Client: This site mixes exposed strand backbone, greasy side chains and charges of both signs. How does a small binder satisfy all of them at once? The target is a FecR domain-containing protein from Parabacteroides sp. AD58.

Target sequence: MKKGSTITCFIENNAVNRKVHLEGEAFFDVYKDAKRPFIVETKDIEVRVFGTAFTVKEDLTGETKVSLLRGSVAVEKDHLLKKIKPGEMAVYSPRRKNIETKKIDACFESVWAKDTLSIEKKTLVEVMKYLEKWYDIRIIVGQNISEDHAFTFTLTDEPIEEVMRLISRISPVQYHFNEDSILVINE

Starting 65-residue minibinder: MTVLTIRARPTEGPYDYEVDVTSTDGRSDYELTFDPLRRNSLPVALRFRNADGDEDVLRFRLARR

Predicted complex (target, then binder):
Amino acid sequence: MKKGSTITCFIENNAVNRKVHLEGEAFFDVYKDAKRPFIVETKDIEVRVFGTAFTVKEDLTGETKVSLLRGSVAVEKDHLLKKIKPGEMAVYSPRRKNIETKKIDACFESVWAKDTLSIEKKTLVEVMKYLEKWYDIRIIVGQNISEDHAFTFTLTDEPIEEVMRLISRISPVQYHFNEDSILVINE
Amino acid sequence: MTVLTIRARPTEGPYDYEVDVTSTDGRSDYELTFDPLRRNSLPVALRFRNADGDEDVLRFRLARR
């Protein structure tokens, strides 16, 4: 069950504090300011930046994940400090009490935070991977799906049902949501 | 000190949400802008005047999930 996301901002002395508290998931694109860090505080970690595009997520498993698109990030918990580069994700595990890093496709992982989703010359299977991220849903694509069609379109606020109707006009696929609310695609 | 809390709260559909905003008190030198028409995330801009009289803006996007 999704719980939503909350940002708490603090305002003192006629200025917004450059530290915020986050519960859930948020994307930040902070202007460069080498003299003044911006800090995202979560339950478990602090994320410190000086001019960075990044995502912070408190996972349902209890882990806290920081994904870096541009700039630089330092992730801190007590005596732990981890710096990551663009294209990396830092994962804090409260069980293991450590911060590990891994490589990711940061542009793909942050697609949900963009104003538009632009698809250019993609196969149906590729399109469904983007729709999974864009709508935060699970999609199962049947094994017999034709890859003969190339899809080009841009989305903003369309519900998934409208997108599937448009796709069906181009490719003769059938689709439905199953009992687990998973979108199933078949020919 | 004013504490401003902004929440993107999921509702009935998988991409529907409501925006909850609370503040301990109001300040005359800042304003909050958000665009609830976006279904995949809530874009937020918090505008305020800094000590030099210039406008400063904090921008972020909250996941609704």

Consultant: The starting model pairs one binder strand with the target's S5 to I11 and another with its E25 and F27, while loops reach toward its W112 and D157. All structures and binding changes here are computed, with no measurement to confirm them.

Client: Starting from that as the running best, what about R27E, L58A, R59L and A63M?

Consultant: Binder R27 rests on target N14, L58 on F38, and R59 only grazes F28 and D29. A63 hydrogen-bonds to the target's S5 and E25 and lies against W112. The variant is predicted to weaken binding greatly. It has no reliable pose, so no single edit can be blamed.

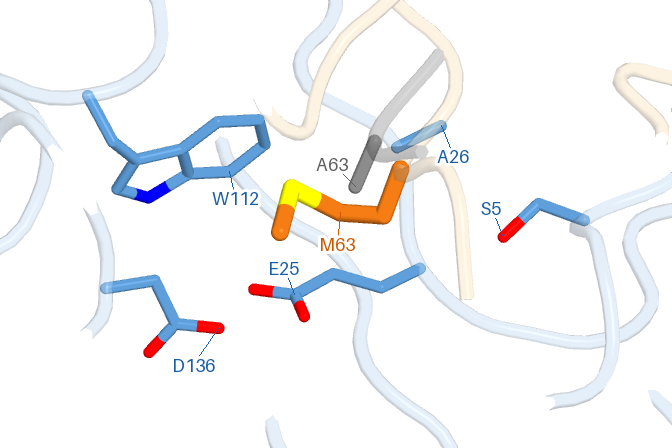
A63M near target S5, E25, W112 and D136, with the old side chain gray, the new one orange and target residues blue. Throughout, dashed lines are the polar contacts of just the one model drawn; some don't hold up in repeat predictions, and the text doesn't count them.

Client: And A8K, N50Q, F60W and R61A?

Consultant: A8 pairs with the backbone of target S5, N50 brushes N14, and F60 sits on I7 and F28. R61 contacts the target's F27 and A113 and forms a salt bridge with D115. Binding is predicted to weaken sharply, and the pose is uncertain. Alanine cannot keep that bridge, but the other edits may matter too.

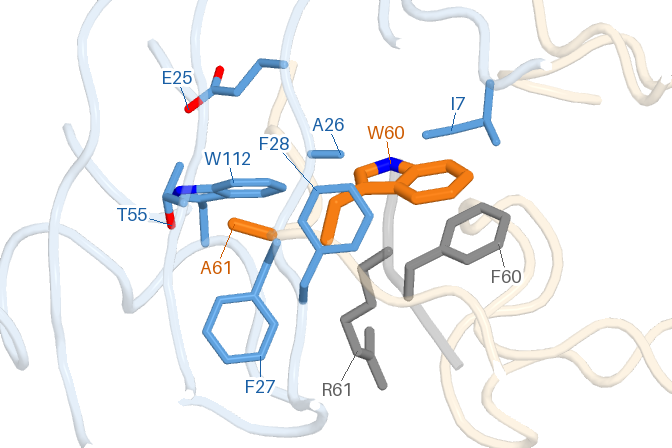
R61A and F60W near target I7, F27 and F28, with the variant laid onto the earlier design's pose.

Client: What of T2W, V3F, L58S and A63K?

Consultant: T2 pairs with target I11, V3 leans on F10, L58 covers F38, and A63 sits by S5, E25 and W112. Together the edits are predicted to weaken binding severely. No dependable pose emerges, so crowding or lost nonpolar contact can only be guessed at.

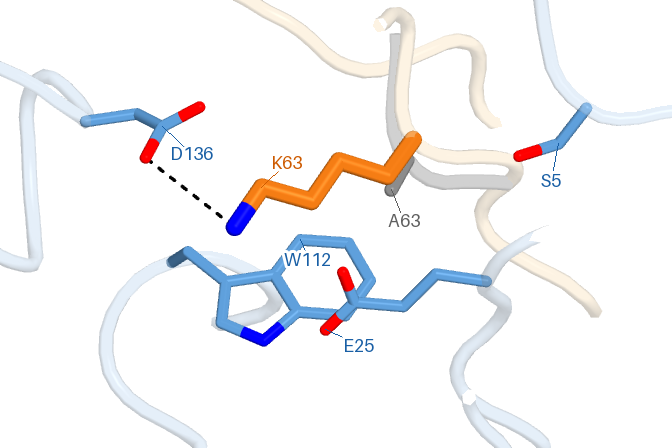
A63K beside target S5, E25, W112 and D136.

Client: Suppose we combine Y15L, R38L, R49L and D56S?

Consultant: Y15 lies on the target's Y135 and I160, and R49 skims its N14. Binder R38 forms a salt bridge with target D157, and D56 another with target R36. A large weakening of binding is predicted. With the pose in doubt, the four effects cannot be separated.

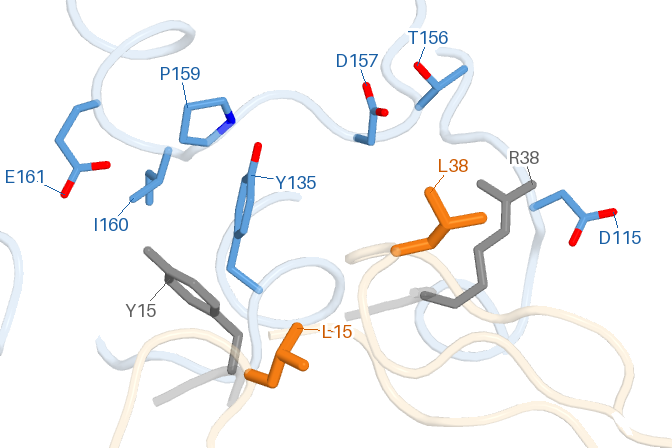
R38L and Y15L near target Y135, D157 and I160.

Client: What does F48E do alone?

Consultant: F48 rests against target V16. The edit is predicted to weaken binding. The new pose is unreliable, but a carboxylate is probably a poor substitute for a ring on this nonpolar spot.

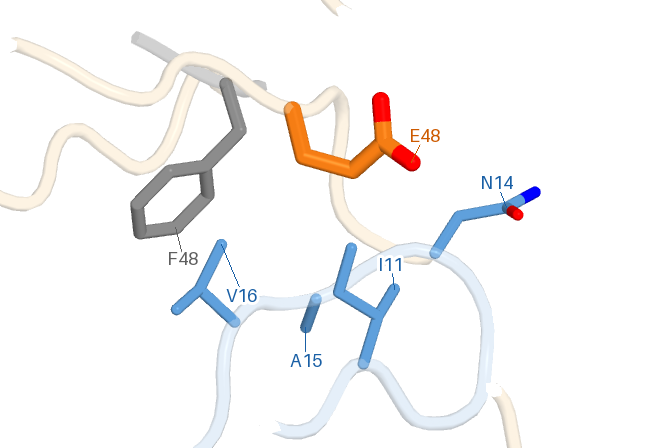
F48E near target I11, N14, A15 and V16.

Client: How about R7Q, Y15N, R38K and R65A?

Consultant: R7 touches target T6 and hydrogen-bonds to the K3 backbone, Y15 covers Y135 and I160, and R38 pairs with D157. R65 forms salt bridges with the target's E25 and D136. Predicted binding weakens, with no trustworthy pose. Losing the R65 bridges is one possible cause among several.

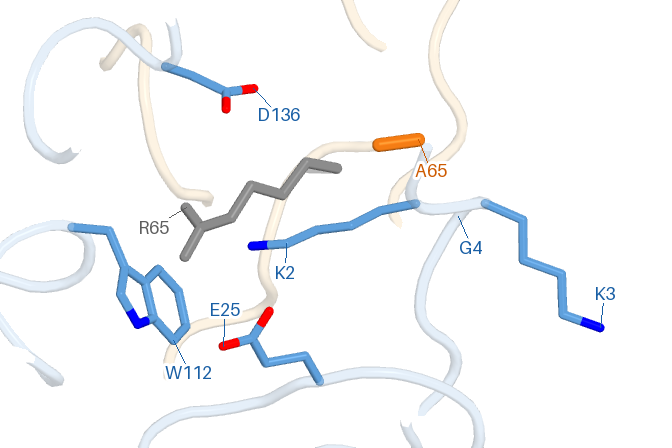
R65A near target K2, E25, W112 and D136.

Client: And A8V?

Consultant: A8 meets target S5 through backbone hydrogen bonding. Binding is predicted to stay about the same, so the starting design remains the running best. Valine keeps the pairing and adds contact with S5, and binder I6 gains contact with target I7. However, R7 loses its bond to target K3, and P10 leaves K3 and G4. These changes may cancel.

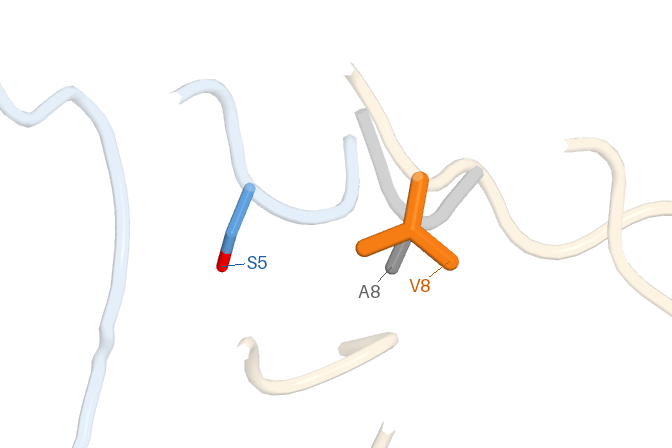
A8V beside target S5.

Client: What about L4I, R38Y, L46Y and F48I?

Consultant: L4 pairs with target C9, R38 bridges to D157, L46 lies on C9 and V16, and F48 also touches V16. This set is predicted to weaken binding. The pose is too uncertain to show whether reshaped packing or the missing charge is responsible.

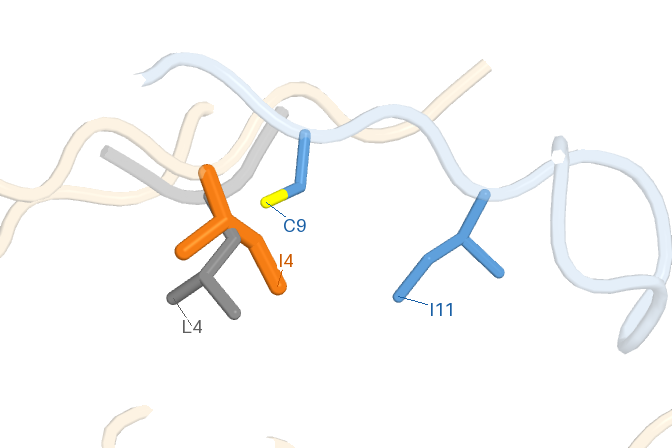
L4I beside target C9 and I11.

Client: What happens with D56S by itself?

Consultant: D56 holds the salt bridge with target R36. The edit is predicted to strengthen binding greatly, and this variant becomes the running best. Serine settles against the target's A15 and V16 and hydrogen-bonds to the V16 backbone. Binder L4, I6 and F48 gain contacts, though R39 and N40 each lose a hydrogen bond. A small neutral side chain probably lets this edge sit closer. The earlier variant containing D56S evidently suffered from its other edits.

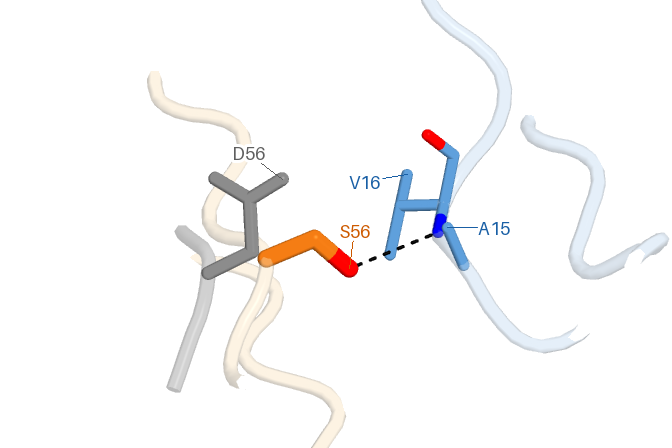
D56S near target A15 and V16, with the old binder laid onto the new pose.

Client: From there, S56E?

Consultant: S56 has that close fit with target A15 and V16. Glutamate is predicted to weaken binding. It forms salt bridges with the target's R18 and R36 but approaches the like charge of D33, while binder F48 loses contact with I11 and N14. Both acids trail serine, suggesting that close fit matters more here than charge pairing.

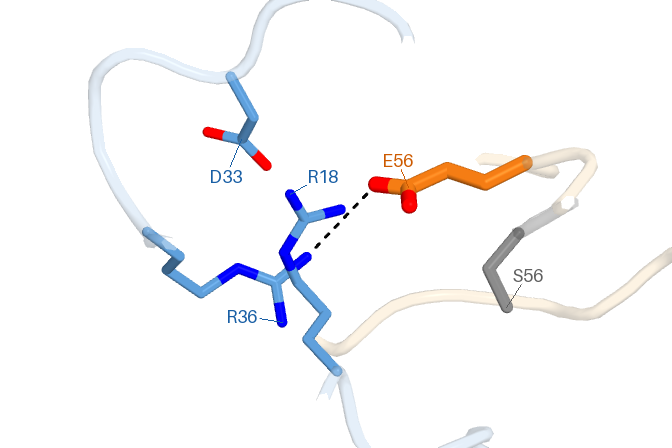
S56E near target R18, D33 and R36, with the old binder laid onto the new pose.

Client: What about L4F, Y15F, Y30F and R65N?

Consultant: L4 and Y30 touch target I11, Y15 touches Y135, and R65 bridges to E25 and D136. The prediction is for much weaker binding. F4 keeps leucine's contacts, but F15 and F30 make no lasting ones, and N65 only grazes the target's K2 and D136. The lost bridges and tyrosine contacts could all contribute.

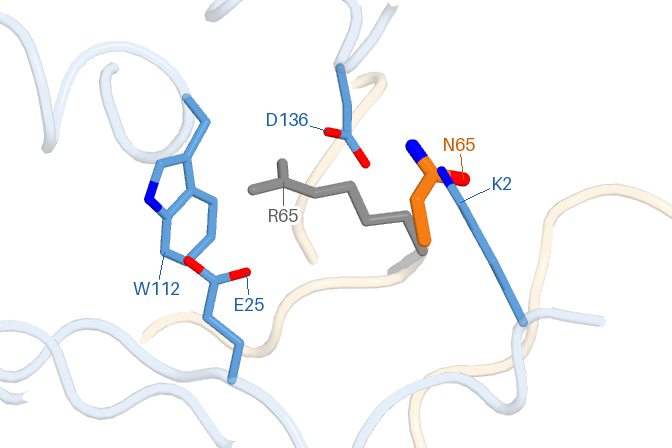
R65N near target K2, E25, W112 and D136.

Client: And R39Y, N50Q, A63R and R65V?

Consultant: R39 rests on target D157, N50 hydrogen-bonds to the N14 backbone, A63 lies by S5, E25 and W112, and R65 pairs with E25 and D136. These edits are predicted to weaken binding markedly. R63 takes over both salt bridges as V65 gives them up, and Y39 spreads over target D157 to P159. But Q50 leaves target N14, and S56 loses V16. Relocating the charge apparently cannot offset the losses.

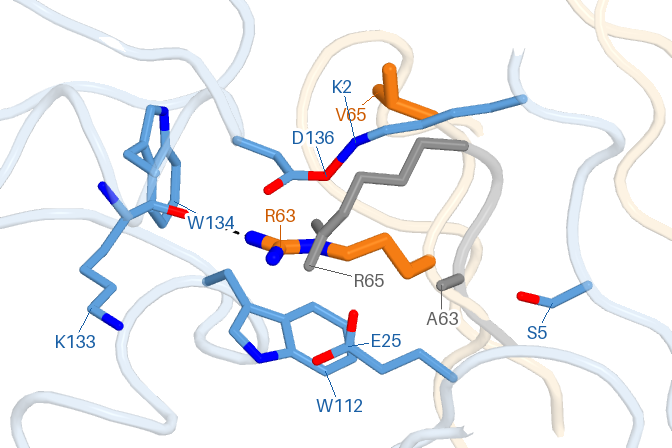
A63R and R65V near target E25, W112, K133 and D136.

Client: What does R65H alone do?

Consultant: R65 bridges the target's E25 and D136, despite lying near positive K57. Histidine is predicted to weaken binding a great deal. It hydrogen-bonds to both acids and the target's G4 backbone, but the salt bridges go, as do bonds from binder N50 and S56. The acid pair probably needs a long, positive partner, and histidine is shorter and mostly neutral.

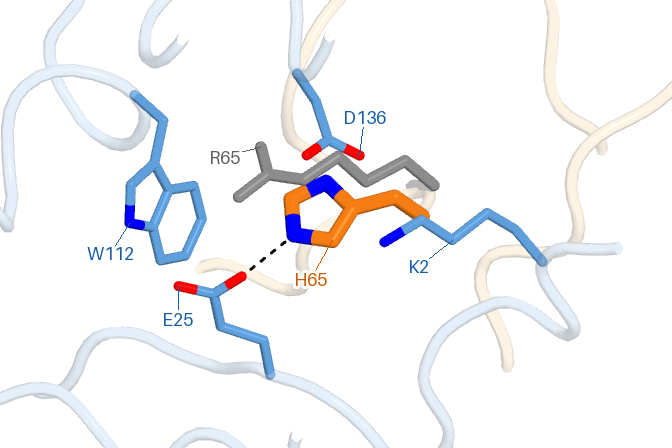
R65H near target K2, E25, W112 and D136.

Client: How does R7E fare?

Consultant: R7 lies on target T6 and hydrogen-bonds to the K3 backbone. Reversing its charge is predicted to weaken binding. E7 keeps only the T6 contact, and binder P10 and R65 lose some packing. A8V shed the same K3 bond with no net change, so that loss alone may not explain the result.

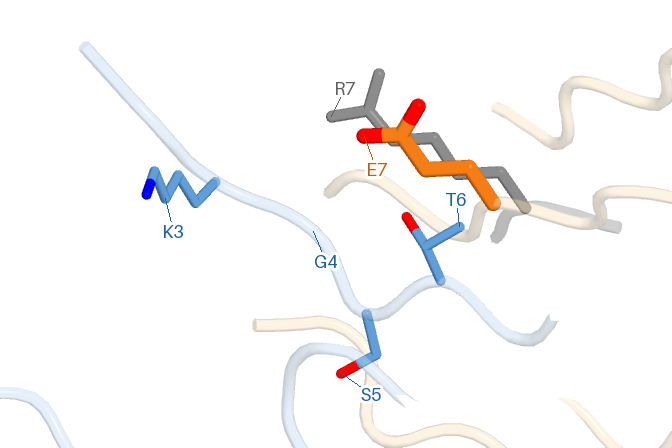
R7E beside target K3, G4, S5 and T6.

Client: And N40E?

Consultant: N40 nestles against the target's W112 and W134. Here binding is predicted to weaken substantially. Glutamate shifts to target Y135 and D136, and binder Y15 loses its own contact with Y135. Repulsion from D136 and leaving the tryptophans are the likely costs.

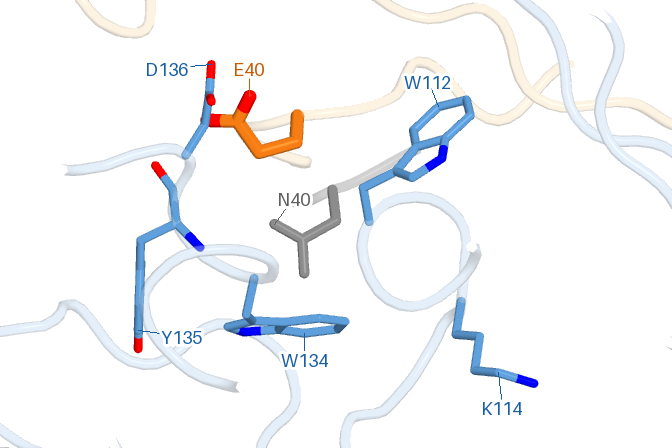
N40E near target W112, W134, Y135 and D136.

Client: What about L4V?

Consultant: L4 pairs with the backbone of target C9 and touches I11. Valine is predicted to strengthen binding, giving a new running best. It keeps the pairing but loses I11, while binder Y15, R38 and R39 gain hydrogen bonds to the backbone of target I160, D115 and D157, respectively. Valine suits strands and may subtly reseat the binder, though the local contacts do not explain the gain.

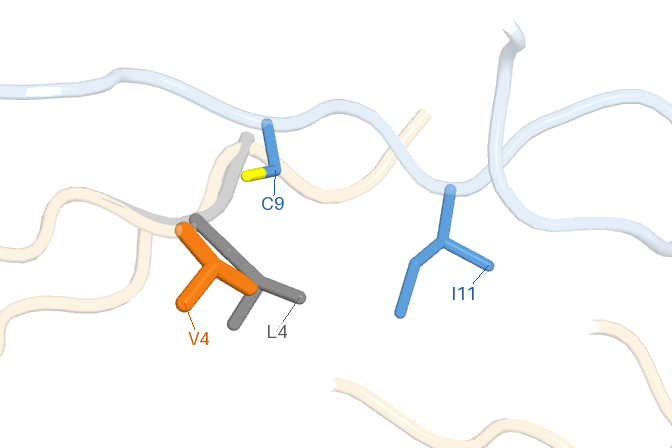
L4V beside target C9 and I11.

Client: And V4L with P10R, D35T and R64L?

Consultant: V4 pairs with target C9, and P10 lies on K2, K3 and G4. D35 has no lasting contact, and R64 skims target K2. The combination is predicted to strengthen binding and becomes the running best. Restored L4 keeps the pairing, R10 and T35 make no stable contacts, and L64 brushes target G4. Elsewhere, binder Y15 gains a bond to E161, R27 reaches I11 and L37 reaches D157, while R7, Y15 and R38 each lose a contact. Removing a positive charge near target K2 might help, but no edit is isolated.

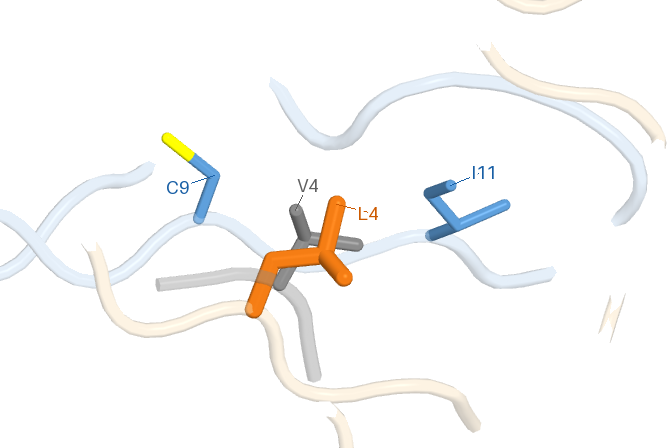
V4L beside target C9 and I11.

Client: Which design is best overall?

Consultant: That last variant, which differs from the start by P10R, D35T, D56S and R64L. Its interface is modelled with confidence, and it is predicted to bind far more strongly than the start.

Final sequence: MTVLTIRARRTEGPYDYEVDVTSTDGRSDYELTFTPLRRNSLPVALRFRNADGDESVLRFRLALR

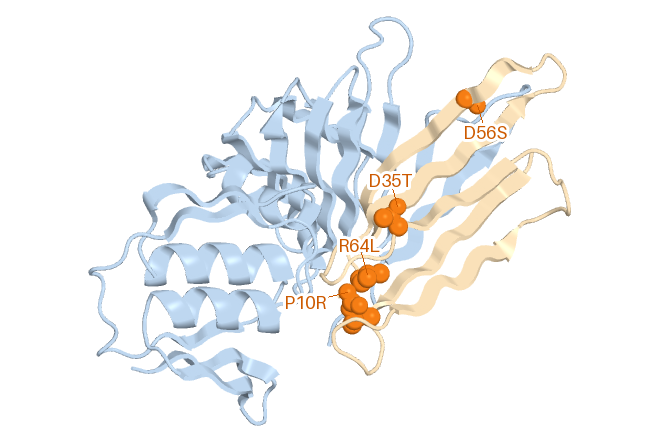
The whole final complex, with the target pale blue, the binder pale orange and side chains that differ from the start as orange spheres.

Client: So what does this target want from a binder?

Consultant: The predictions favor backbone pairing from binder positions 2, 4, 6 and 8 along the target's S5 to I11, and from 61 and 63 to its F27 and E25. Leucine or valine can serve at 4, and alanine or valine at 8. Nonpolar L46, F48, L58 and F60 cover the target's I7, C9, V16, F28 and F38, although only F48 is edited alone.

They also favor small, neutral serine at 56, against the target's V16, and arginine at 65, between its E25 and D136. The best model keeps binder R38 and R61 paired with target D157 and D115, and Y15 bonded to I160 and E161, but their individual worth is unresolved. The edits to avoid, on these predictions, are acids at binder positions 7, 40, 48 and 56, and any that give up the positive charge at 65.